# Mutating an antibody Fv against a Bacillota CRM domain

The target, from a CRM domain-containing protein of Bacillota: MLTGKQRSYLKGLAQKIEPTVYIGKADLTENIIRSIDENLTANELVKGQIQEGSLLDPTEVCSELAEMLHAEFVAAIGRRFVLYRRARNPKNVKIELPKAPHK

The starting antibody Fv, VH and VL: VH: EVQLVESGGGLVQPGGSLRLSCAASGFSTKAGFMHWVRQAPGKGLEWVAGILIGFSITYYADSVKGRFTISADTSKNTAYLQMNSLRAEDTAVYYCARSRAPPDDDETYWGQGTLVTVSS VL: DIQMTQSPSSLSASVGDRVTITCRASQDIGRYLAWYQQKPGKAPKLLISWASSLQSGVPSRFSGSGSGTDFTLTISSLQPEDFATYYCQQHNAYPYTFGQGTKVEIK

Predicted complex (target, then binder):
Amino acid sequence: MLTGKQRSYLKGLAQKIEPTVYIGKADLTENIIRSIDENLTANELVKGQIQEGSLLDPTEVCSELAEMLHAEFVAAIGRRFVLYRRARNPKNVKIELPKAPHK
Amino acid sequence: EVQLVESGGGLVQPGGSLRLSCAASGFSTKAGFMHWVRQAPGKGLEWVAGILIGFSITYYADSVKGRFTISADTSKNTAYLQMNSLRAEDTAVYYCARSRAPPDDDETYWGQGTLVTVSS
Amino acid sequence: DIQMTQSPSSLSASVGDRVTITCRASQDIGRYLAWYQQKPGKAPKLLISWASSLQSGVPSRFSGSGSGTDFTLTISSLQPEDFATYYCQQHNAYPYTFGQGTKVEIK
Repeated sequence: MLTGKQRSYLKGLAQKIEPTVYIGKADLTENIIRSIDENLTANELVKGQIQEGSLLDPTEVCSELAEMLHAEFVAAIGRRFVLYRRARNPKNVKIELPKAPHK
Repeated sequence: EVQLVESGGGLVQPGGSLRLSCAASGFSTKAGFMHWVRQAPGKGLEWVAGILIGFSITYYADSVKGRFTISADTSKNTAYLQMNSLRAEDTAVYYCARSRAPPDDDETYWGQGTLVTVSS
Repeated sequence: DIQMTQSPSSLSASVGDRVTITCRASQDIGRYLAWYQQKPGKAPKLLISWASSLQSGVPSRFSGSGSGTDFTLTISSLQPEDFATYYCQQHNAYPYTFGQGTKVEIK
């Protein structure tokens, strides 16, 4: 869904924010999944971190969360991951992605 | 029309094993939560185990840790509860329950229950 | 573990009465509390999720309120079909836990 240009733009934005979601094995409840969904709805871009001592793989977690939450996988580097989901309500859109130049 | 159907209950001696199945129809079990909840005769509800499908991450009540194993087979749209080292206090009706993750939050669905009796 | 304490354990009421059931969590669970109805011989039925969200197909005489540690289920005008046992459940943290149940009997 995201173009390479759009993905690079989102990675750049994500470098400027701190993680707001921390995930260990014990933290993957309906509660934490809902919290991520609400963060995506409010901010469109969410950075999370897999806590030390967890056996969870950040790329697998990010990929599964993206599919589950209908979000875009932006990046997974070290213990951190980044998800993006455009707000449905145009009034809540906070991030303008670079447009595809053709068409 | 979502349906969950439990099976595999029966009579077993203390120390024995049973495997319960929860077959789903009307939706995919590839993502979301599946839980087992039991109810001893005349008693309240007790959450037993949960699995976050897709991640294959499992959680257990202290009363069953080390004895029970929850799993899912997405190709068969079915979740399982392997029960080992059964005790009399494990006697209960076992229900499976399924919910989807946000943003697809639907109602939580429950099966009809399957009776497990652990008795000499 | 988070303990859920329901009150009362049982009650008797007449058709048309307002019924209130309370549930207290041993620690802050935010709004991650569900209410279930169970009739004899049947699986539990979800009435209310997220403390106050009425499930599809549940009559509007049922309502839920509360956050943090104190929660209430209200039946505004009790009907004969409301004879059942009611359970609260927290799903804020594993292990998920239920209250002990409240049996509602119709006079």

The site spans two target helices, one carrying Glu30, Ile33, Arg34 and Asp37, the other Val61, Glu64, Met68 and Leu69. Adjoining loops supply Leu28, Thr29 and His70. VH reaches both helices, while VL gathers around Thr29 to Arg34. Numbering is sequential along each chain, and residues marked VH or VL belong to the antibody, unmarked ones to the target.

Every structure here, and every gain, loss or tie, is computed rather than measured. Each trial is compared with the reference, the best design so far, which is initially the starting Fv.

## Trial 1: VH P103H

VH P103H is predicted to bind far more weakly. In CDR-H3, VH Pro103 rests against Leu69 and His70. Histidine is larger, polar and less restrictive of the backbone, so it may disturb both fit and loop shape, though the variant cannot be placed reliably enough to tell.

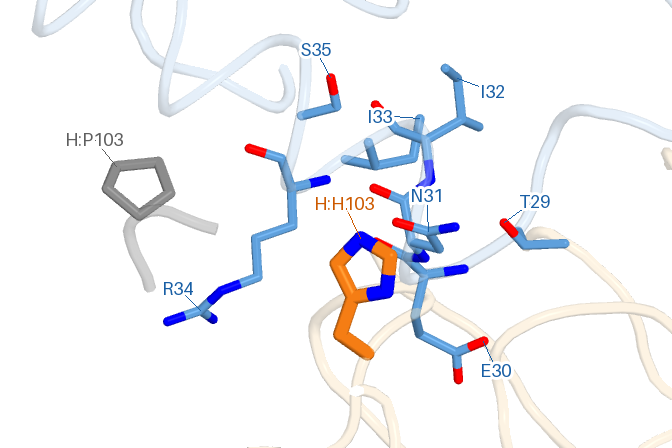
VH P103H laid onto the earlier pose near Glu30, Ile33 and Arg34, with the old side chain gray, the new one orange and target residues blue. The close-ups each come from a single predicted structure, whose polar contacts are dashed; the description keeps to bonds found in a majority of the models.

## Trial 2: VH F33L

With VH F33L, the Fv is less likely to bind, by the model. VH Phe33 in CDR-H1 lies against Thr29, Glu30 and Ile33. The variant's pose is uncertain, but leucine may be a poor substitute for the ring's broad, flat face.

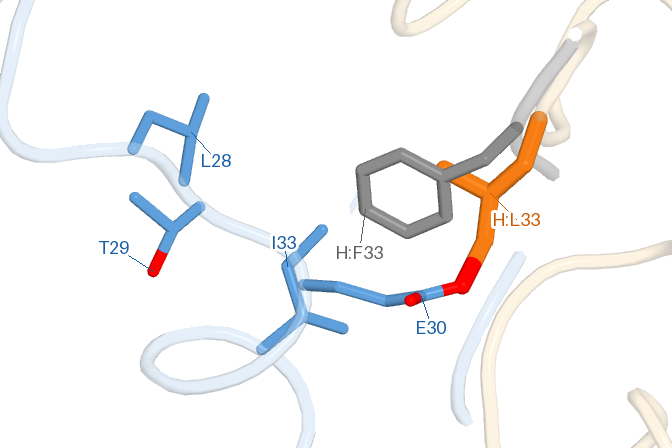
VH F33L near Thr29, Glu30 and Ile33.

## Trial 3: VH P102Q

VH P102Q is predicted to bind more weakly. VH Pro102, in CDR-H3, sits against Arg34 and Asp37. Glutamine could in principle hydrogen-bond to either, but no dependable pose emerges to show what it does.

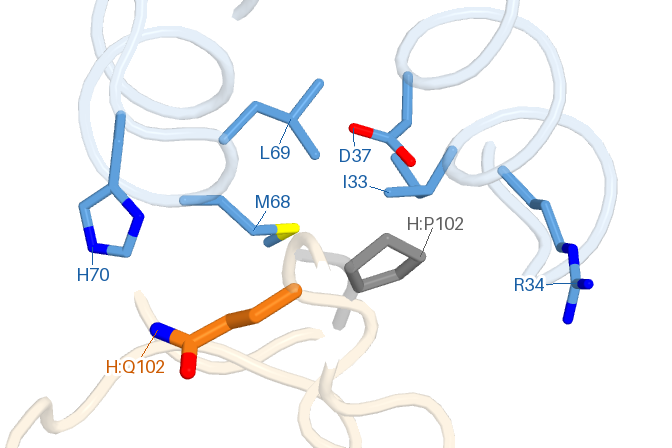
VH P102Q near Ile33, Arg34 and Asp37.

## Trial 4: VH A31H

VH A31H is predicted to bind more tightly and becomes the reference. Alanine at this CDR-H1 position only grazes Met68. Histidine reaches Glu67 and Met68 and hydrogen-bonds to Glu64, while neighboring VH Lys30 gains a salt bridge to Glu67. A polar ring plausibly suits this mix of acidic and hydrophobic surface, outweighing the contact that VH Ile57 loses with Lys25.

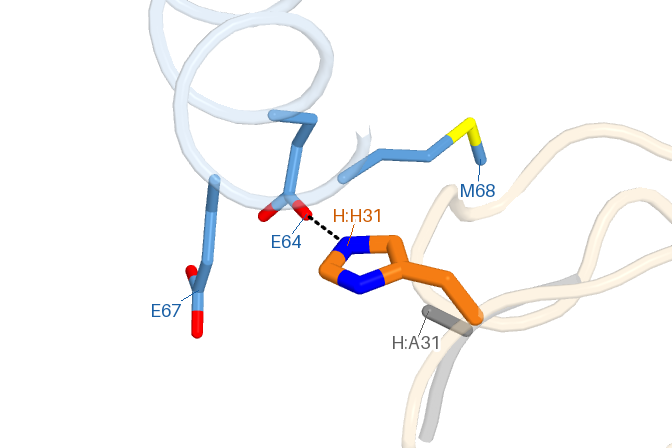
VH A31H beside Glu64, Glu67 and Met68.

## Trial 5: VH H35Y/VL Y32S

VH H35Y/VL Y32S leaves predicted binding about the same, so the reference stands. In CDR-H1, VH Tyr35 preserves histidine's hydrogen bond to Glu30. In CDR-L1, VL Ser32 hydrogen-bonds to Asn31, where tyrosine had rested against it, and VL Tyr96 loses its bond to Glu30. Each mutation may be tolerated, or their effects may cancel.

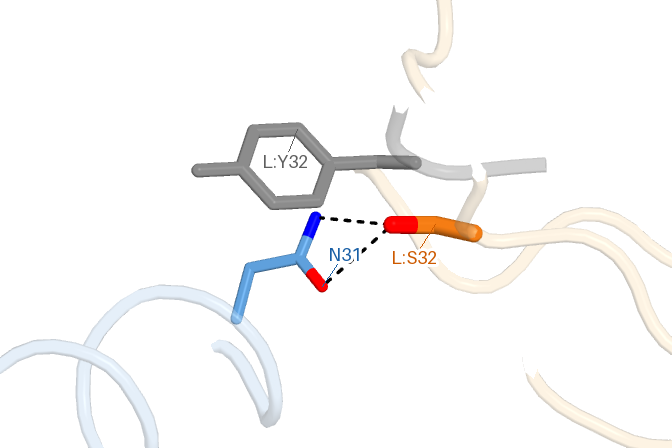
VL Y32S beside Asn31.

## Trial 6: VH F33Y/F55V

The model makes VH F33Y/F55V much less likely to bind. VH Phe55 in CDR-H2 covers Leu28, Val61, Glu64, Leu65 and Met68, a mostly hydrophobic patch that valine is probably too small to span. Tyrosine meanwhile adds a hydroxyl to the ring facing Glu30 and Ile33. The pose is unreliable, and this trial cannot divide the blame.

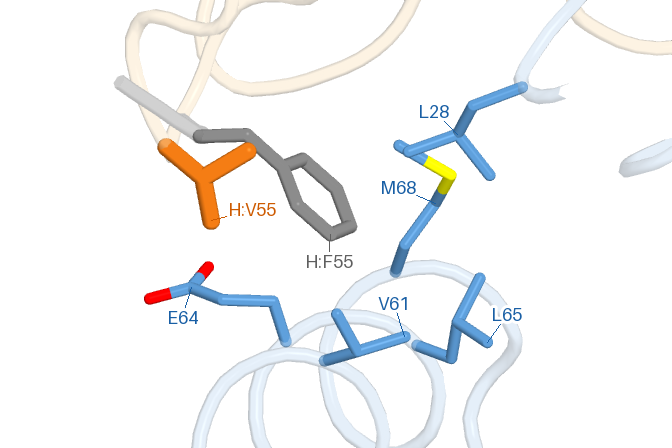
VH F55V laid onto the earlier pose near Leu28, Val61, Leu65 and Met68.

## Trial 7: VH P102S

Predicted binding is essentially unchanged by VH P102S, which is not kept. Proline's contacts with Arg34 and Asp37 shrink to a light touch on Asp37, and VH Ala101 loses Met68. The contacts do not explain the tie, but it suggests that the proline ring is not indispensable.

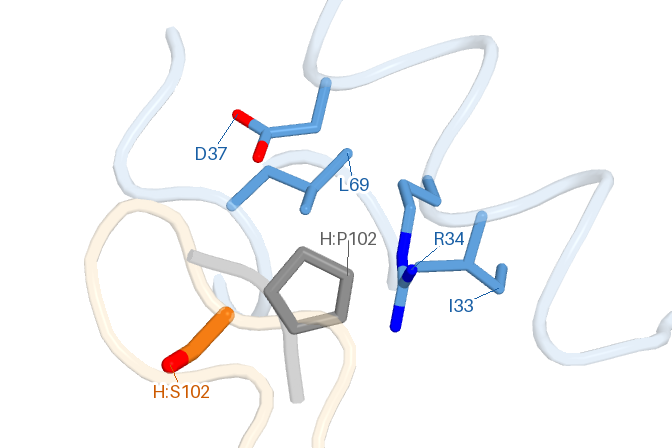
VH P102S near Arg34 and Asp37.

## Trial 8: VH F55Y/D105K

VH F55Y/D105K is less likely to bind, by the model. Tyrosine brings a hydroxyl to the hydrophobic patch around Val61 and Leu65. Lysine puts a positive charge in CDR-H3 where VH Asp105 forms a salt bridge with Arg34. Either could be costly, and the variant has no trustworthy pose to inspect.

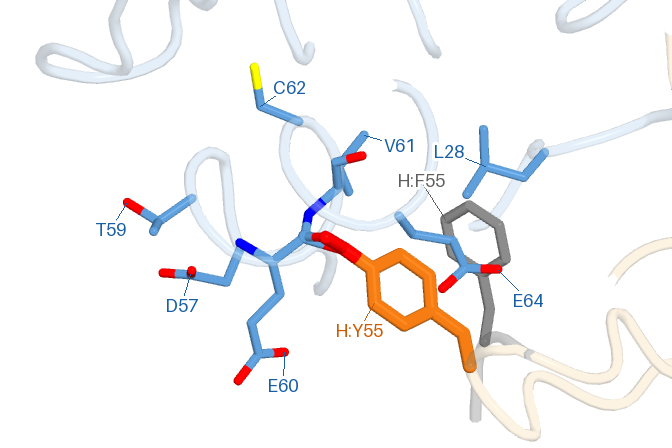
VH F55Y near Leu28, Val61 and Glu64.

## Trial 9: VH T58S

VH T58S makes no appreciable difference to predicted binding and is set aside. Neither threonine nor serine keeps steady contact with the target from this CDR-H2 position, which fits the small effect of removing a methyl group.

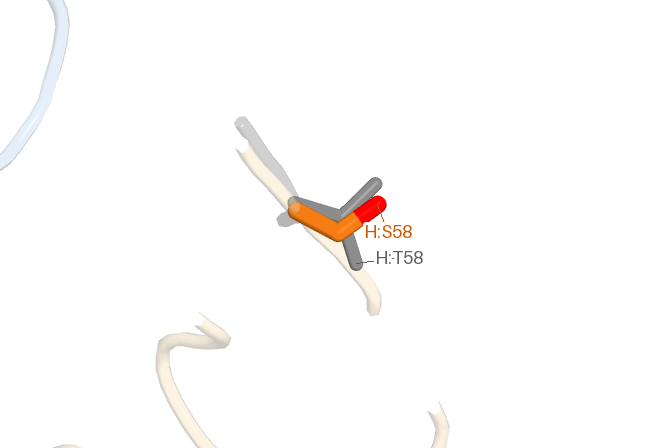
VH T58S, with no target residue close enough to draw.

## Trial 10: VH G54R/Y59L

Much weaker binding is predicted for VH G54R/Y59L. In CDR-H2, VH Gly54 just brushes Glu64 and VH Tyr59 leans on Ala26. Arginine might complement the nearby acids, but it needs much more room than glycine, and leucine gives up an aromatic ring. With the pose in doubt, neither explanation can be singled out.

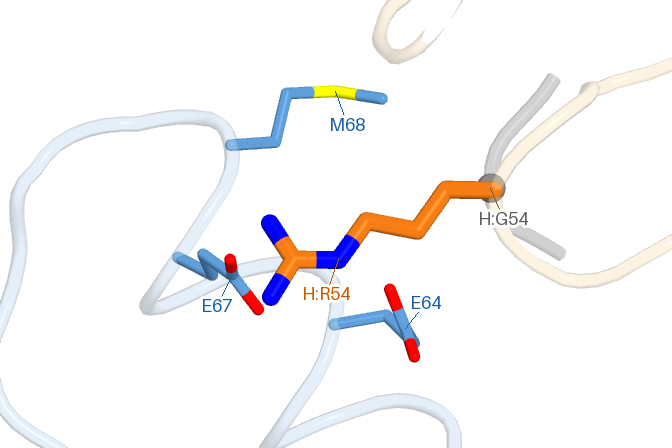
VH G54R laid onto the earlier pose near Glu64, Glu67 and Met68.

## Trial 11: VH S99G

VH S99G is more likely to bind, by the model, and joins VH A31H in the reference. At the base of CDR-H3, serine and glycine alike only skim Glu30. The differences lie elsewhere: VH Tyr59 meets Asp27, VL His91 hydrogen-bonds to Asn31, and VH Ala101 leaves Met68. The benefit may be indirect, with glycine letting the loops settle differently.

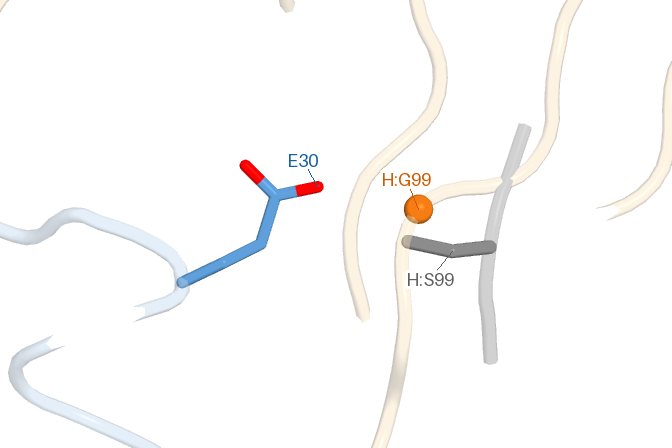
VH S99G near Glu30.

## Trial 12: VL N92H

With VL N92H, predicted binding stays about level, and the reference is unchanged. Both asparagine and histidine make only glancing contact with Thr29 and Asn31 from CDR-L3. VH Tyr59 loses its contact with Asp27, at no evident cost.

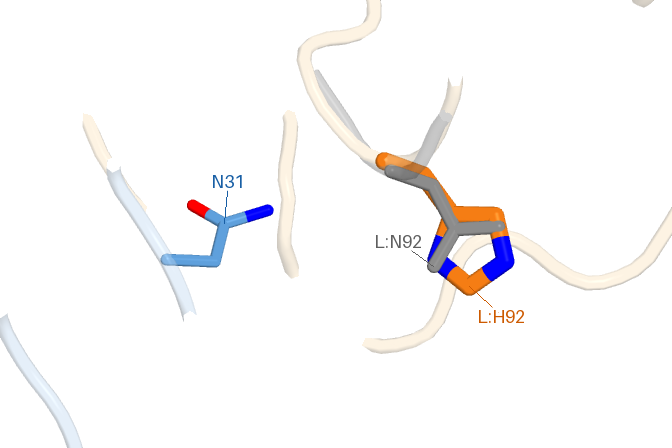
VL N92H near Asn31.

## Trial 13: VH H31F/P102G

VH H31F/P102G is predicted to bind far more weakly. VH Phe31 covers Glu64, Glu67 and Met68, but its ring cannot hydrogen-bond to the acids. VH Gly102 gives up proline's contacts with Ile33 and Asp37 and scarcely reaches Leu69. CDR-H2 also loses Leu56 and Asp27, and a new salt bridge from VL Arg31 to Glu38 does not compensate. Either mutation, or both, may be responsible.

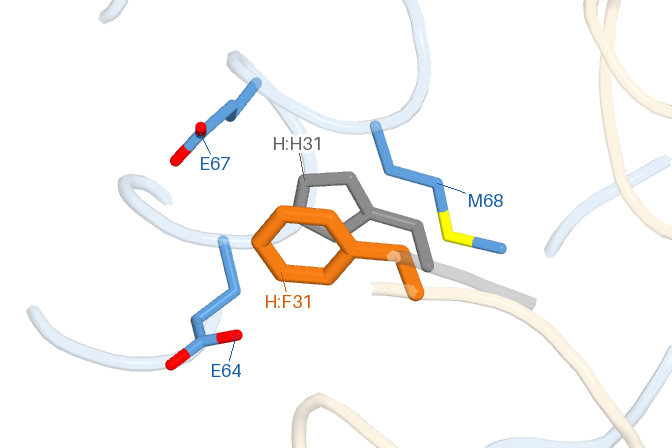
VH H31F beside Glu64, Glu67 and Met68.

## Trial 14: VH P102V

By the model, VH P102V is less likely to bind. Valine keeps proline's contact with Ile33 but loses Asp37. Since serine is tolerated with little contact, that loss is probably not the whole reason, and the branched side chain may sit awkwardly in the loop.

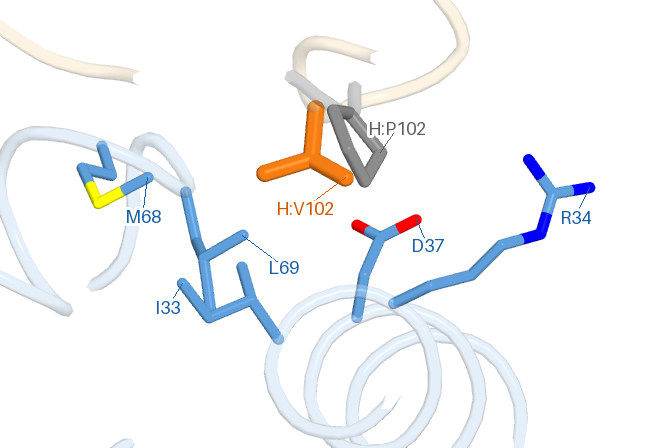
VH P102V near Ile33 and Asp37.

## Trial 15: VH F33Y

On its own, VH F33Y is predicted to bind much more weakly. Tyrosine stays against Thr29 and Glu30 and hydrogen-bonds to the Leu28 backbone, but loses Ile33. VL His91 loses its bond to Asn31, while VL Asn92 gains one there and VH Tyr59 gains one to Ala26. The new bonds apparently cannot replace phenylalanine's nonpolar fit. This mutation alone could also account for trial 6.

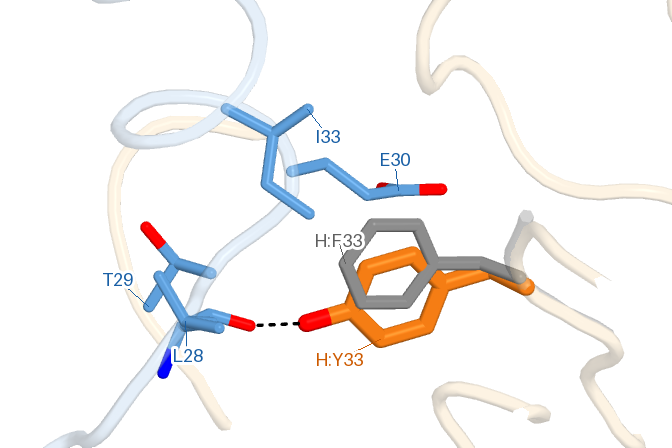
VH F33Y beside Leu28, Thr29, Glu30 and Ile33.

## Trial 16: VH L52I/G99S

Tighter binding is predicted for VH L52I/G99S, the new reference. In CDR-H2, leucine touches Leu28, whereas isoleucine settles against Thr29 and Ile33. The restored VH Ser99 still only skims Glu30. VH Lys30, His31 and Phe55 gain contacts with Glu67, Glu64 and Met68 respectively, while VH Phe33, Ile57 and Tyr59 lose Thr29, Leu56 and Asp27.

This design differs from that of trial 4 only by VH L52I, so the advance over that earlier reference belongs to isoleucine. Its branching close to the backbone may fit better beside Ile33.

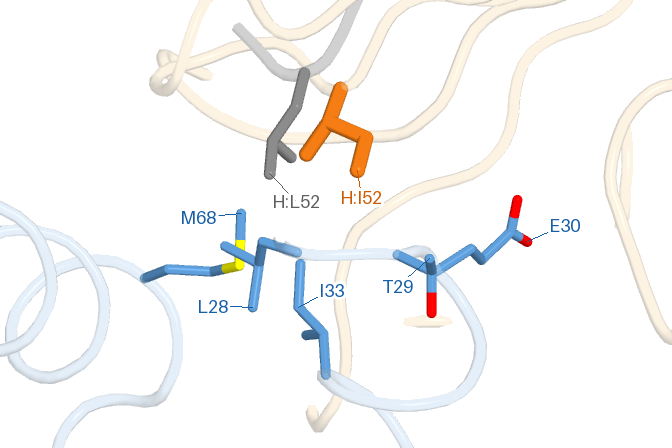
VH L52I near Leu28, Thr29 and Ile33.

## Trial 17: VH P103L

VH P103L is far less likely to bind, by the model. Leucine leaves Leu69 and His70 and only grazes Asp37. Although VH Pro102 picks up Leu69, VH Asp104 loses its hydrogen bond to His70, VH Asp105 its salt bridge to Arg34, and VH Lys30 its close fit against Glu67. Together with the histidine result, this suggests that proline holds CDR-H3 in shape for its neighbors.

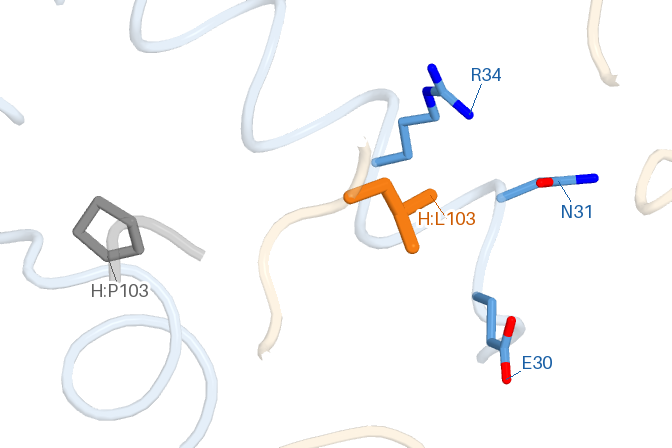
VH P103L near Glu30, Asn31 and Arg34, with the old binder laid onto the new pose.

## Trial 18: VH P102T

Predicted binding is weaker with VH P102T. Proline nestles against Ile33, Arg34 and Asp37, while threonine only brushes Arg34, Asp37 and Leu69. VH Asp104 trades His70 for a salt bridge to Arg88, VH Asp105 loses Arg34, and Met68 passes from VH Phe55 to VH Phe33. Threonine, valine and glutamine are all bulkier than the tolerated serine, hinting at limited room.

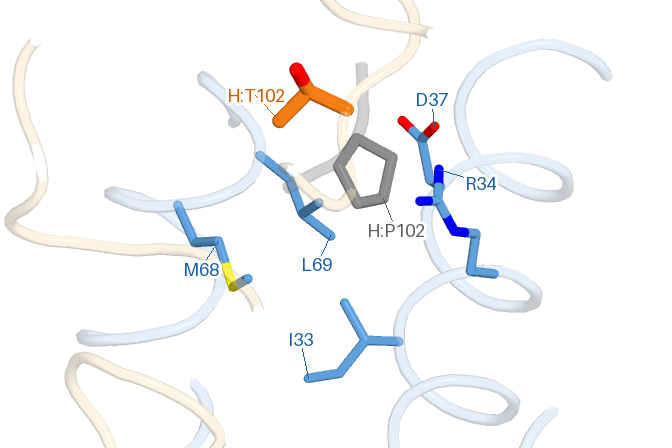
VH P102T near Ile33, Arg34, Asp37 and Leu69.

## The resulting design

The best design comes from trial 16 and carries VH A31H/L52I, with VH position 99 back at serine. It is predicted to bind far more tightly than the starting Fv, and its interface is modelled with confidence.

Its sequence is: VH: EVQLVESGGGLVQPGGSLRLSCAASGFSTKHGFMHWVRQAPGKGLEWVAGIIIGFSITYYADSVKGRFTISADTSKNTAYLQMNSLRAEDTAVYYCARSRAPPDDDETYWGQGTLVTVSS VL: DIQMTQSPSSLSASVGDRVTITCRASQDIGRYLAWYQQKPGKAPKLLISWASSLQSGVPSRFSGSGSGTDFTLTISSLQPEDFATYYCQQHNAYPYTFGQGTKVEIK

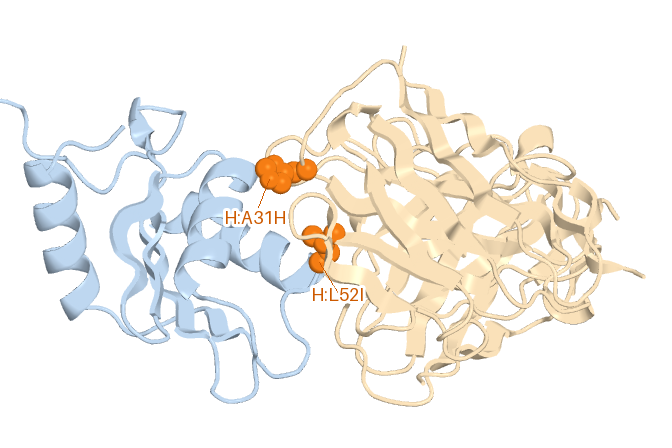
The whole final complex, with the target pale blue, the binder pale orange and side chains that differ from the start as orange spheres.

## What this target wants from a binder

The predictions favor a nonpolar center with polar partners around it. At Ile33, they prefer phenylalanine at VH 33 and isoleucine at VH 52. VH Phe55 covers the patch around Val61, Leu65 and Met68, although it is never mutated alone. At the acidic edge, VH His31 combines a hydrogen bond to Glu64 with contact to Met68, and VH Lys30 pairs with Glu67.

In CDR-H3, the predictions favor proline at VH 103 against Leu69 and His70, and proline or serine at VH 102. These sit beside VH Asp104 and Asp105, which engage His70 and Arg34. Glu30 takes a hydrogen bond from VH His35, and VL borders Thr29, Asn31 and Arg34.

The modelled results argue against leucine or tyrosine at VH 33, histidine or leucine at VH 103, and glutamine, valine or threonine at VH 102. They also suggest that an extra hydrogen bond or salt bridge is a poor trade when it disturbs the nonpolar fit or the shape of CDR-H3.